A leucine at the end of a helix was the most distinctive residue of the site, a hydrophobic side chain on a surface rich in charged and polar groups. It belonged to the target, a bacterial zinc finger DksA/TraR C4-type domain-containing protein, and the binder was a nanobody. All structures and binding effects described here were computed, not measured.

Target sequence: MDKKLTKTFIDSQKERLEKDLKKILQQIEDLKKDDPFSDPDHASDNAAVDTDVREQVGHDTIEAQIKDLNRKTNDIKAALGRIEKNKYGHCEKCGKVVPLARLKLIPEAQYCVACEAKLRQ

Starting nanobody: QVQLQESGGGLVQPGGSLRLSCAASLFNLSFTIMSWVRQAPEKGLEWVSTISYFEGDTYYKDSVKGRFTVSRDNAKNTLYLQMNSLKPEDAAQYYCARDDDLFFGGLSPIYLLRGQGTQVTVSS

Folding the sequences together gives this model.
């Protein structure tokens, strides 16, 4: 039963995690530019600018998306830290190897399926 | 506020095609693992397809491989399921689901963040 993750696989996952982090950080910056409240006209003219319902809904939507992306960057940074400490691919609750299919789908996965299910109960 | 809204269902003849849509709000679809699941009358939820974030690797239930295609349009924050060569056994309420890992990993459907669904009916 060969359940040990290879160095080649872990190296490829590190490269993927770093690439994903870069993409997510760029998307956060792009979303900030699309925020109605961050528009230079809005920011530079705040004392005279009235916020309408469309601008508020647009801001709230972007804020929710940025919050979600920030959570993902934190998870990715934590996964990169586990690689540096030679702990990548092991469930942080039970210590068992996280299934390969799960790591391929979710490179930043912290727990095995069973432990994830218990934490979400 | 609704986070997921499915549409595109309807009545189709066997062998026909439909394209389902799932509009996402309040999160970025392209950075989220998304699944299509379905529920026929008097049956439990059945996994149909999954698309991973970024590279967009796709996974399919064996019975729909070659007939169904999951995809997304990042600019529209919308997930799609193109269903070809439809069979009577494909008739069901179809849901898109946001879930980092739960349904594809075997977890209970009660943990799925999903929309209200769209009905697919296949009959002659």
């Amino acid at each position: 039963m060969d359940k040990k993750l290879t160095k080649t696989f872990i190296d490829s996952q590190k490269e993927r995690l770093e690439k994903d982090l870069k993409k997510i950080l760029q998307q956060i910056e792009d979303l900030k530019k699309d925020d109605p409240f961050s528009d230079p006209d809005h920011a530079s003219d705040n004392a005279a600018v009235d916020t309408d319902v469309r601008e508020q809904v647009g801001h709230d939507t972007i804020e929710a998306q940025i919050k979600d992306l920030n959570r993902k960057t934190n998870d990715i940074k934590a996964a990169l830290g586990r690689i540096e400490k030679n702990k990548y691919g092991h469930c942080e609750k039970c210590g068992k190897v996280v299934p390969l299919a799960r790591l391929k789908l979710i490179p930043e996965a912290q727990y095995c399926v069973a432990c994830e299910a218990k934490l979400r109960q | 506020q609704v986070q997921l809204q499915e549409s595109g269902g309807g009545l189709v003849q066997p062998g026909g095609s439909l394209r389902l849509s799932c509009a996402a709000s309040l999160f970025n679809l392209s950075f989220t693992i998304m699944s299509w699941v379905r529920q026929a009358p008097e049956k439990g939820l059945e996994w149909v397809s999954t698309i991973s974030y970024f590279e967009g690797d796709t996974y399919y239930k064996d019975s729909v491989k070659g007939r169904f295609t999951v995809s997304r349009d990042n600019a529209k924050n919308t997930l799609y399921l193109q269903m070809n060569s439809l069979k009577p056994e494909d008739a069901a309420q179809y849901y898109c689901a946001r879930d980092d890992d739960l349904f594809f990993g075997g977890l209970s459907p009660i943990y799925l963040l999903r929309g209200q669904g769209t009905q697919v009916t296949v009959s002659s």

Residues were numbered sequentially along each chain, not by an antibody scheme. The nanobody's CDR1 lay mainly against helical target residues, including Ile24 and Leu69, while CDR2 reached Asp20 and Glu108, and CDR3 extended to Val113 and Arg120. Each mutant was made from the running best, initially the starting nanobody, and compared with it.

The double mutant F31D and L107G was a poorer predicted binder. In CDR1, Phe31 had nestled against the target's Ile24, Gln27, Leu69 and Lys72, with a backbone hydrogen bond to Lys72, while Leu107 in CDR3 had touched the target's Val113. The mutant could not be placed reliably, and the loss of either hydrophobic side chain might have been responsible.

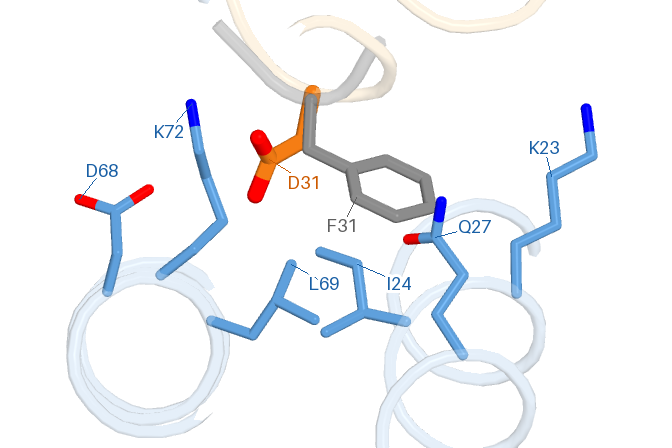
F31D near Ile24, Gln27, Leu69 and Lys72, with the old side chain in gray, the new one in orange and target residues in blue. In every panel, a dashed line is a polar contact in that particular model; the discussion ignores those that don't recur across predictions.

I33D gave a far poorer predicted binder. Ile33 in CDR1 had rested on the target's Leu105 and Ile106. No dependable pose emerged, probably because a carboxylate there would have to shed water without gaining a polar partner.

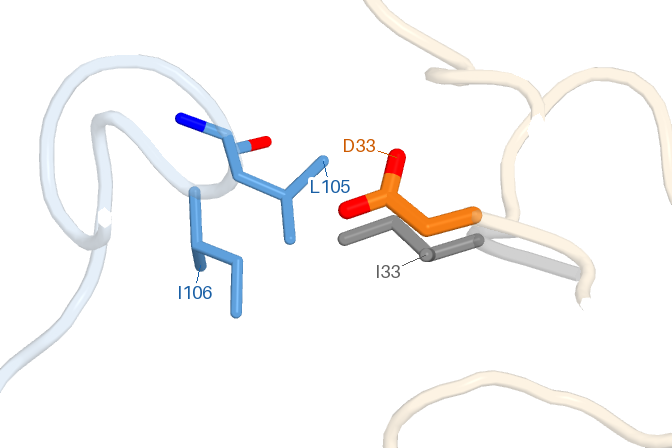
I33D laid onto the earlier pose, beside the target's Leu105 and Ile106.

With F104W, predicted binding stayed about the same. This CDR3 residue exchanged contact with the target's Leu105 for Pro99, Ala101, Arg102 and Val113. The broader footprint brought no evident benefit, and phenylalanine stayed.

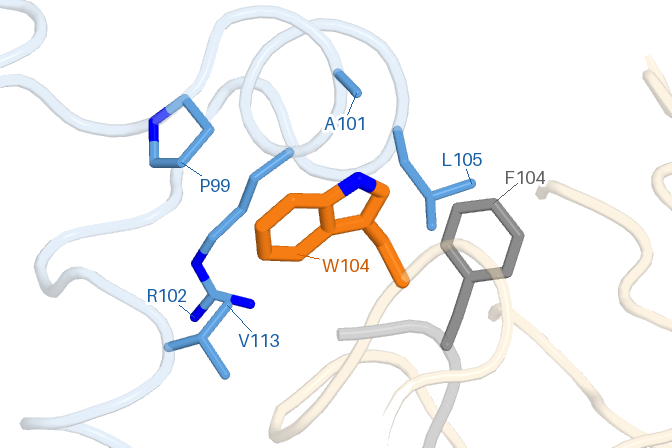
F104W among the target's Pro99, Ala101, Arg102, Leu105 and Val113.

I33P made a better predicted binder and became the running best. Proline still met the target's Leu105, though not Ile106 in this model, and the binder's Leu102 lost contact with the target's Arg120. These contacts did not explain the gain. Proline may have steadied the loop while keeping the position nonpolar.

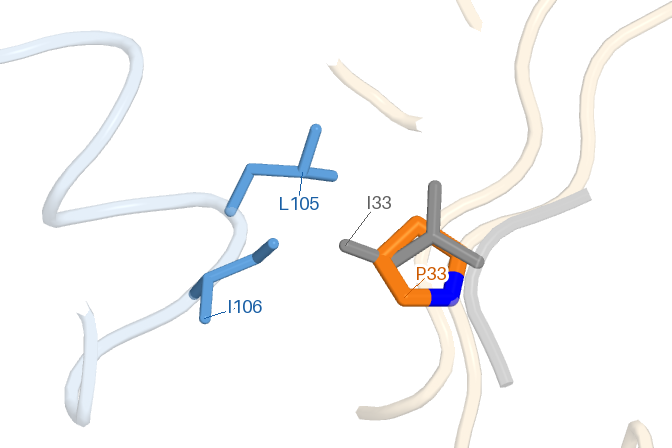
I33P beside the target's Leu105 and Ile106.

F104V was neither a better nor a poorer predicted binder and was set aside. Phe104 now lay against the target's Ala101, whereas valine made no lasting contact, suggesting that the ring contributed little.

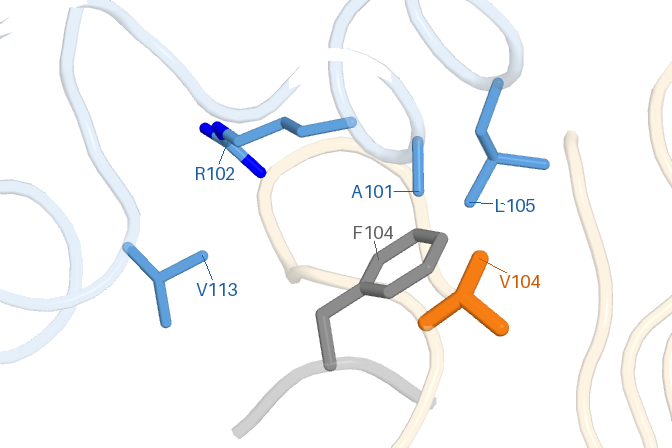
F104V near the target's Ala101, Arg102, Leu105 and Val113.

L26G produced a far poorer predicted binder. Leu26 in CDR1 had covered the target's Ala64, and the mutant's placement was uncertain. Alanine leaves room on a helix for a larger nonpolar partner; glycine offered no such cover and may also have loosened the loop.

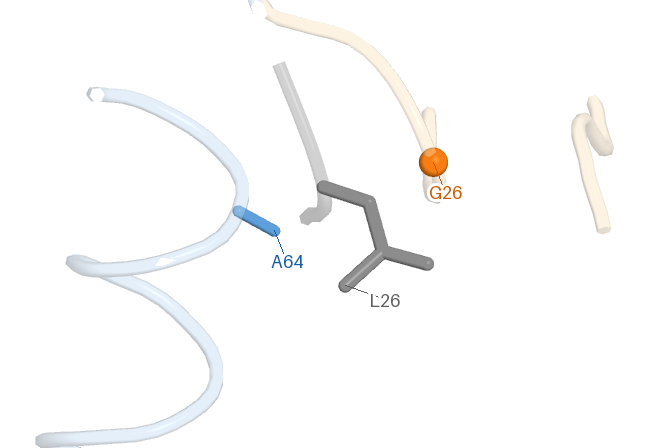
L26G beside the target's Ala64.

Together, F31D and F104G yielded a far poorer predicted binder, with no reliable pose. The mutations removed the rings that had faced the target's Ile24 and Leu69 patch and its Ala101, respectively. Since valine had been tolerated at 104, suspicion fell on Asp31, although glycine could have carried its own cost.

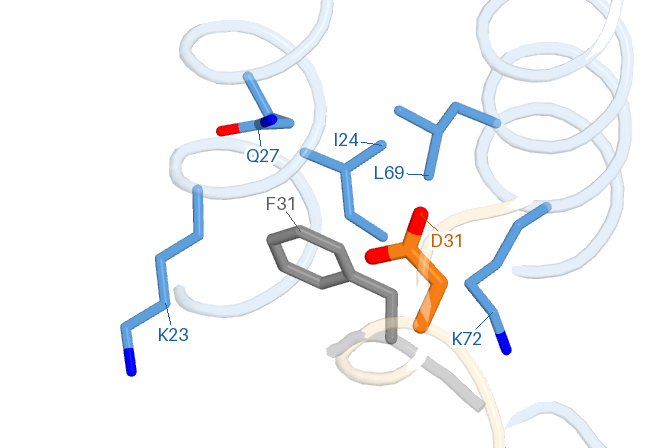
F31D laid onto the earlier pose, near the target's Ile24, Gln27, Leu69 and Lys72.

The mutant with F54L and D101S was a better predicted binder, and both mutations were carried forward. Leu54 in CDR2 leaned on the target's Asp20 and Lys23, as phenylalanine had. In CDR3, Asp101 had formed a salt bridge with the target's Arg102, whereas Ser101 only grazed Val113 and Arg120. The binder's Tyr53 also gained packing against the target's Glu108. The salt bridge was apparently dispensable, but this comparison alone could credit neither mutation.

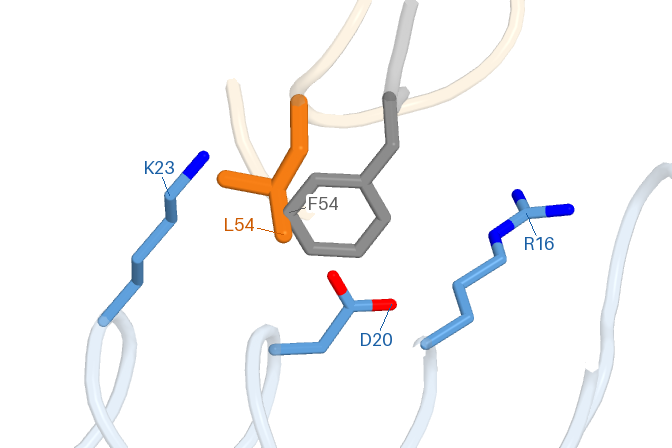
F54L near the target's Arg16, Asp20 and Lys23.

N28L gave a better predicted binder, which took over as the running best. Asn28 in CDR1 had scarcely reached the target's Gln27 and Gln65, while leucine settled against both. Glutamine has methylene groups beneath its polar tip, and these plausibly suited a nonpolar neighbor. The binder's Phe31 meanwhile lost a contact with the target's Lys23.

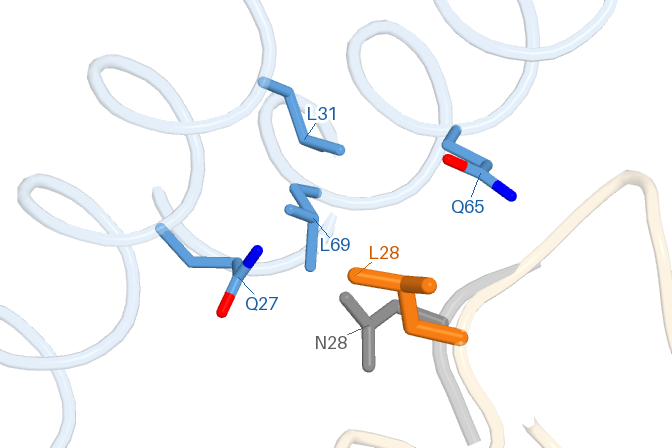
N28L among the target's Gln27, Leu31, Gln65 and Leu69.

F104W, tried on this new background, left predicted binding essentially unchanged and was not kept. Both rings touched the target's Ala101, so the extra bulk found no new partner.

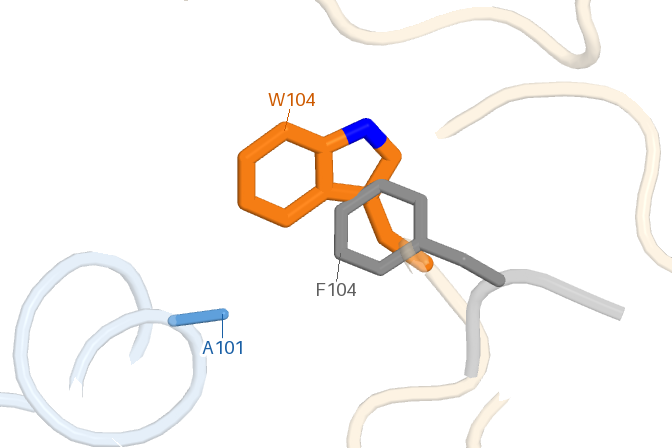
F104W beside the target's Ala101.

The reversion L54F was a comparable predicted binder, so Leu54 remained. Either side chain lay against the target's Asp20 and Lys23, although the reversion cost the binder's Tyr53 its packing with the target's Glu108. This indifference suggested that D101S had supplied the earlier paired gain, perhaps by removing a charge that was costly to bury.

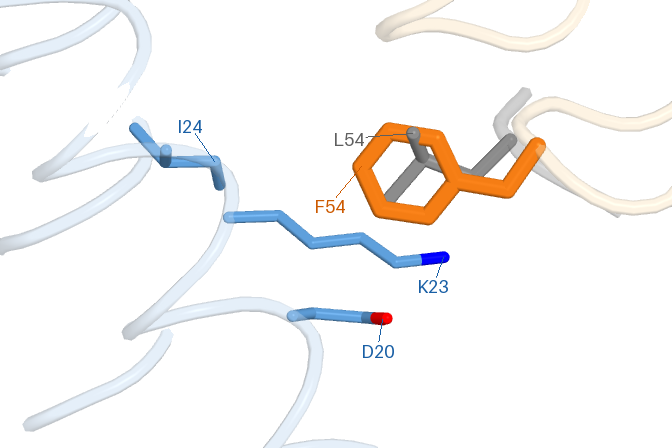
L54F near the target's Asp20, Lys23 and Ile24.

L28Q made a poorer predicted binder. Where leucine had simply packed, glutamine formed hydrogen bonds to the target's Gln27 and Gln65 and lay against Leu31 and Gln65. The binder's Glu55 also gained a salt bridge to the target's Arg16. Such polar bonds replace bonds to water, so they may have been worth less than burying leucine.

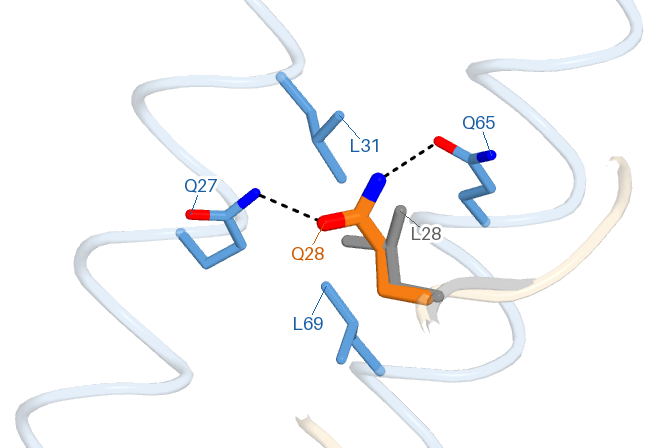
L28Q among the target's Gln27, Leu31, Gln65 and Leu69.

With F31I, the nanobody became a far poorer predicted binder. Isoleucine still met the target's Ile24 and Leu69 and touched Asp68 and Lys72, but lost Gln27 and the backbone hydrogen bond to Lys72. The pose shifted, separating the binder's Ser25, Leu26 and Phe27 from the target's Gln65, Ala64 and Asp68. New contacts from the binder's Leu28 and Ser52 did not compensate. The flat ring's shape, beyond its hydrophobicity, seemed to keep CDR1 in register.

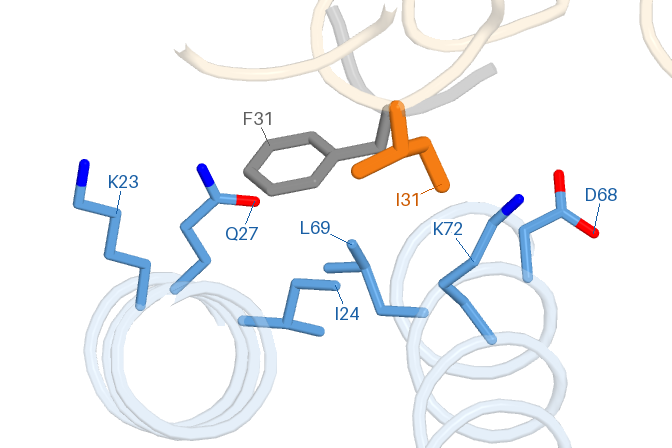
F31I among the target's Ile24, Gln27, Asp68, Leu69 and Lys72.

L54S was a far poorer predicted binder and had no well-defined pose. Leucine and phenylalanine had both covered the target's Asp20 and Lys23. Serine was probably too small and polar to lie along the carbon portions of those charged side chains.

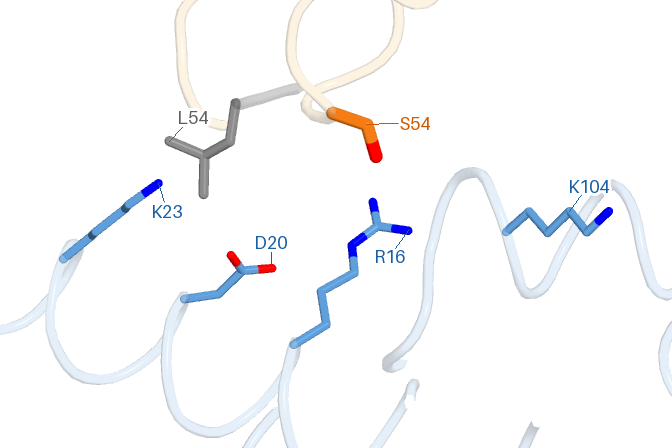
L54S laid onto the earlier pose, near the target's Arg16, Asp20, Lys23 and Lys104.

S108L resulted in a far poorer predicted binder. Ser108 in CDR3 had made no persistent target contact, and the mutant could not be positioned with confidence, so contacts offered no explanation. A bulkier residue may have disturbed the loop's fold.

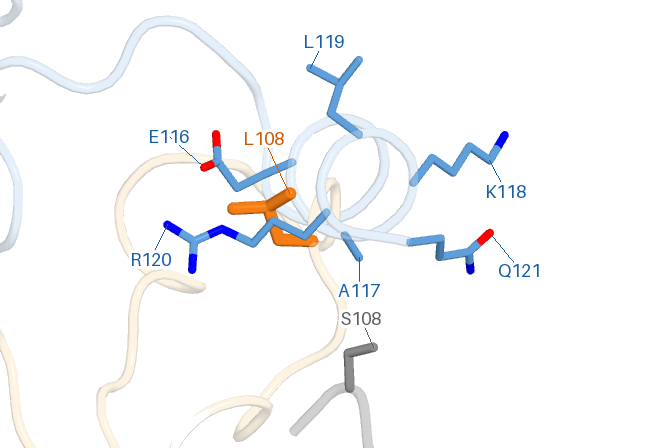
S108L laid onto the earlier pose, with the target's Glu116 through Gln121.

Combining F31D with R98Y gave a far poorer predicted binder. Besides removing the Phe31 ring, it eliminated the salt bridge from Arg98 in CDR3 to the target's Asp68. Arg98 had also sat near the target's like-charged Arg71, but any relief of repulsion was evidently insufficient. The pose was uncertain, and the two effects could not be separated.

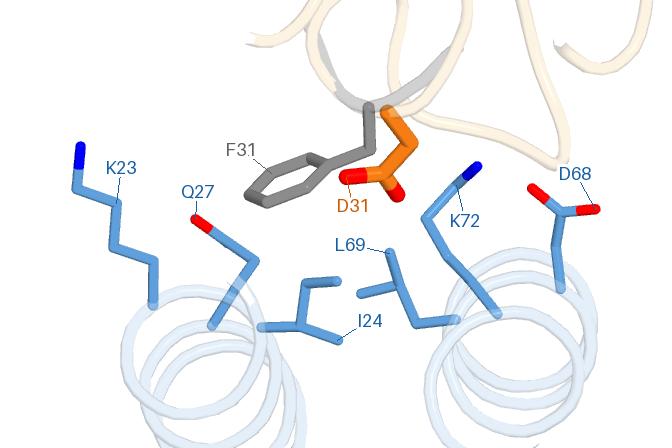
F31D laid onto the earlier pose, near the target's Ile24, Asp68, Leu69 and Lys72.

The pair Y53S and Y111F was a far poorer predicted binder, again without a trustworthy pose. Tyr53 in CDR2 had lain on the target's loop at Pro107 and Glu108, hydrogen bonding to the latter, and Tyr111 in CDR3 had rested on the target's Arg120. Y53S removed a whole ring and Y111F only a hydroxyl, making the former the likelier cause, though neither was tested alone.

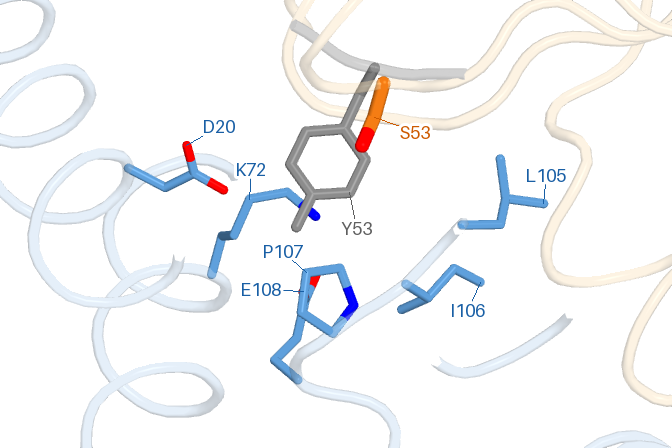
Y53S laid onto the earlier pose, near the target's Ile106, Pro107 and Glu108.

E55W led to a far poorer predicted binder. Glu55 in CDR2 had held no steady contact in the running best, whereas tryptophan hydrogen bonded to the target's Asp20 and pressed against Lys23. The pose shifted, suggesting that accommodating the large ring compromised the fit elsewhere.

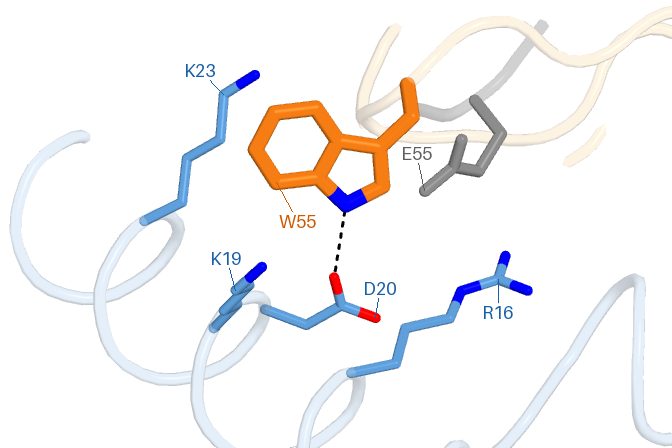
E55W near the target's Arg16, Lys19, Asp20 and Lys23.

The best design overall carried N28L, I33P, F54L and D101S. It was a far better predicted binder than the start, and its interface was modelled with confidence.

Final nanobody: QVQLQESGGGLVQPGGSLRLSCAASLFLLSFTPMSWVRQAPEKGLEWVSTISYLEGDTYYKDSVKGRFTVSRDNAKNTLYLQMNSLKPEDAAQYYCARDDSLFFGGLSPIYLLRGQGTQVTVSS

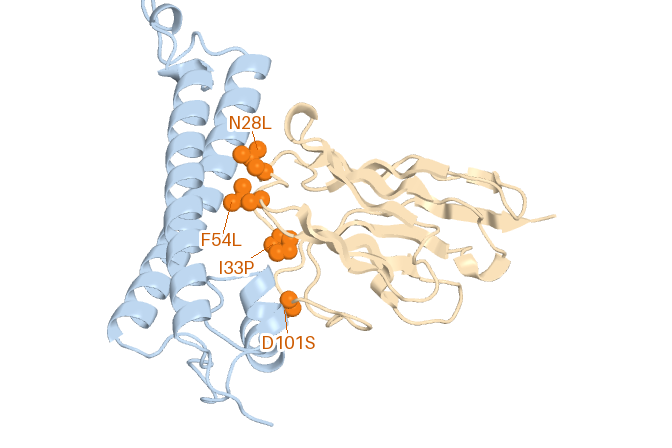
The final complex, with the target in pale blue, the binder in pale orange and the side chains that differ from the start as orange spheres.

Against this target, the predictions favored a hydrophobic CDR1: an aromatic Phe31 against the target's Ile24 and Leu69, Leu26 over its Ala64, and Leu28 along its Gln27 and Gln65. At binder position 33, facing the target's Leu105 and Ile106, they preferred proline to isoleucine. In CDR2, they called for a sizeable nonpolar residue at 54, either leucine or phenylalanine. In CDR3, they favored serine at 108 and probably serine over aspartate at 101, while 104 accepted valine, phenylalanine or tryptophan. Keeping the binder's Tyr53 and Arg98, partners of the target's Glu108 and Asp68, seemed prudent, although that evidence came only from double mutants.

The predictions disfavored aspartate against the hydrophobic patches, isoleucine in place of the ring at 31, a polar amide at 28, very small residues at 26 or 54, and added bulk at 55 or 108. On the whole, they rewarded well-fitted nonpolar side chains, even opposite polar target residues, more than extra hydrogen bonds or salt bridges.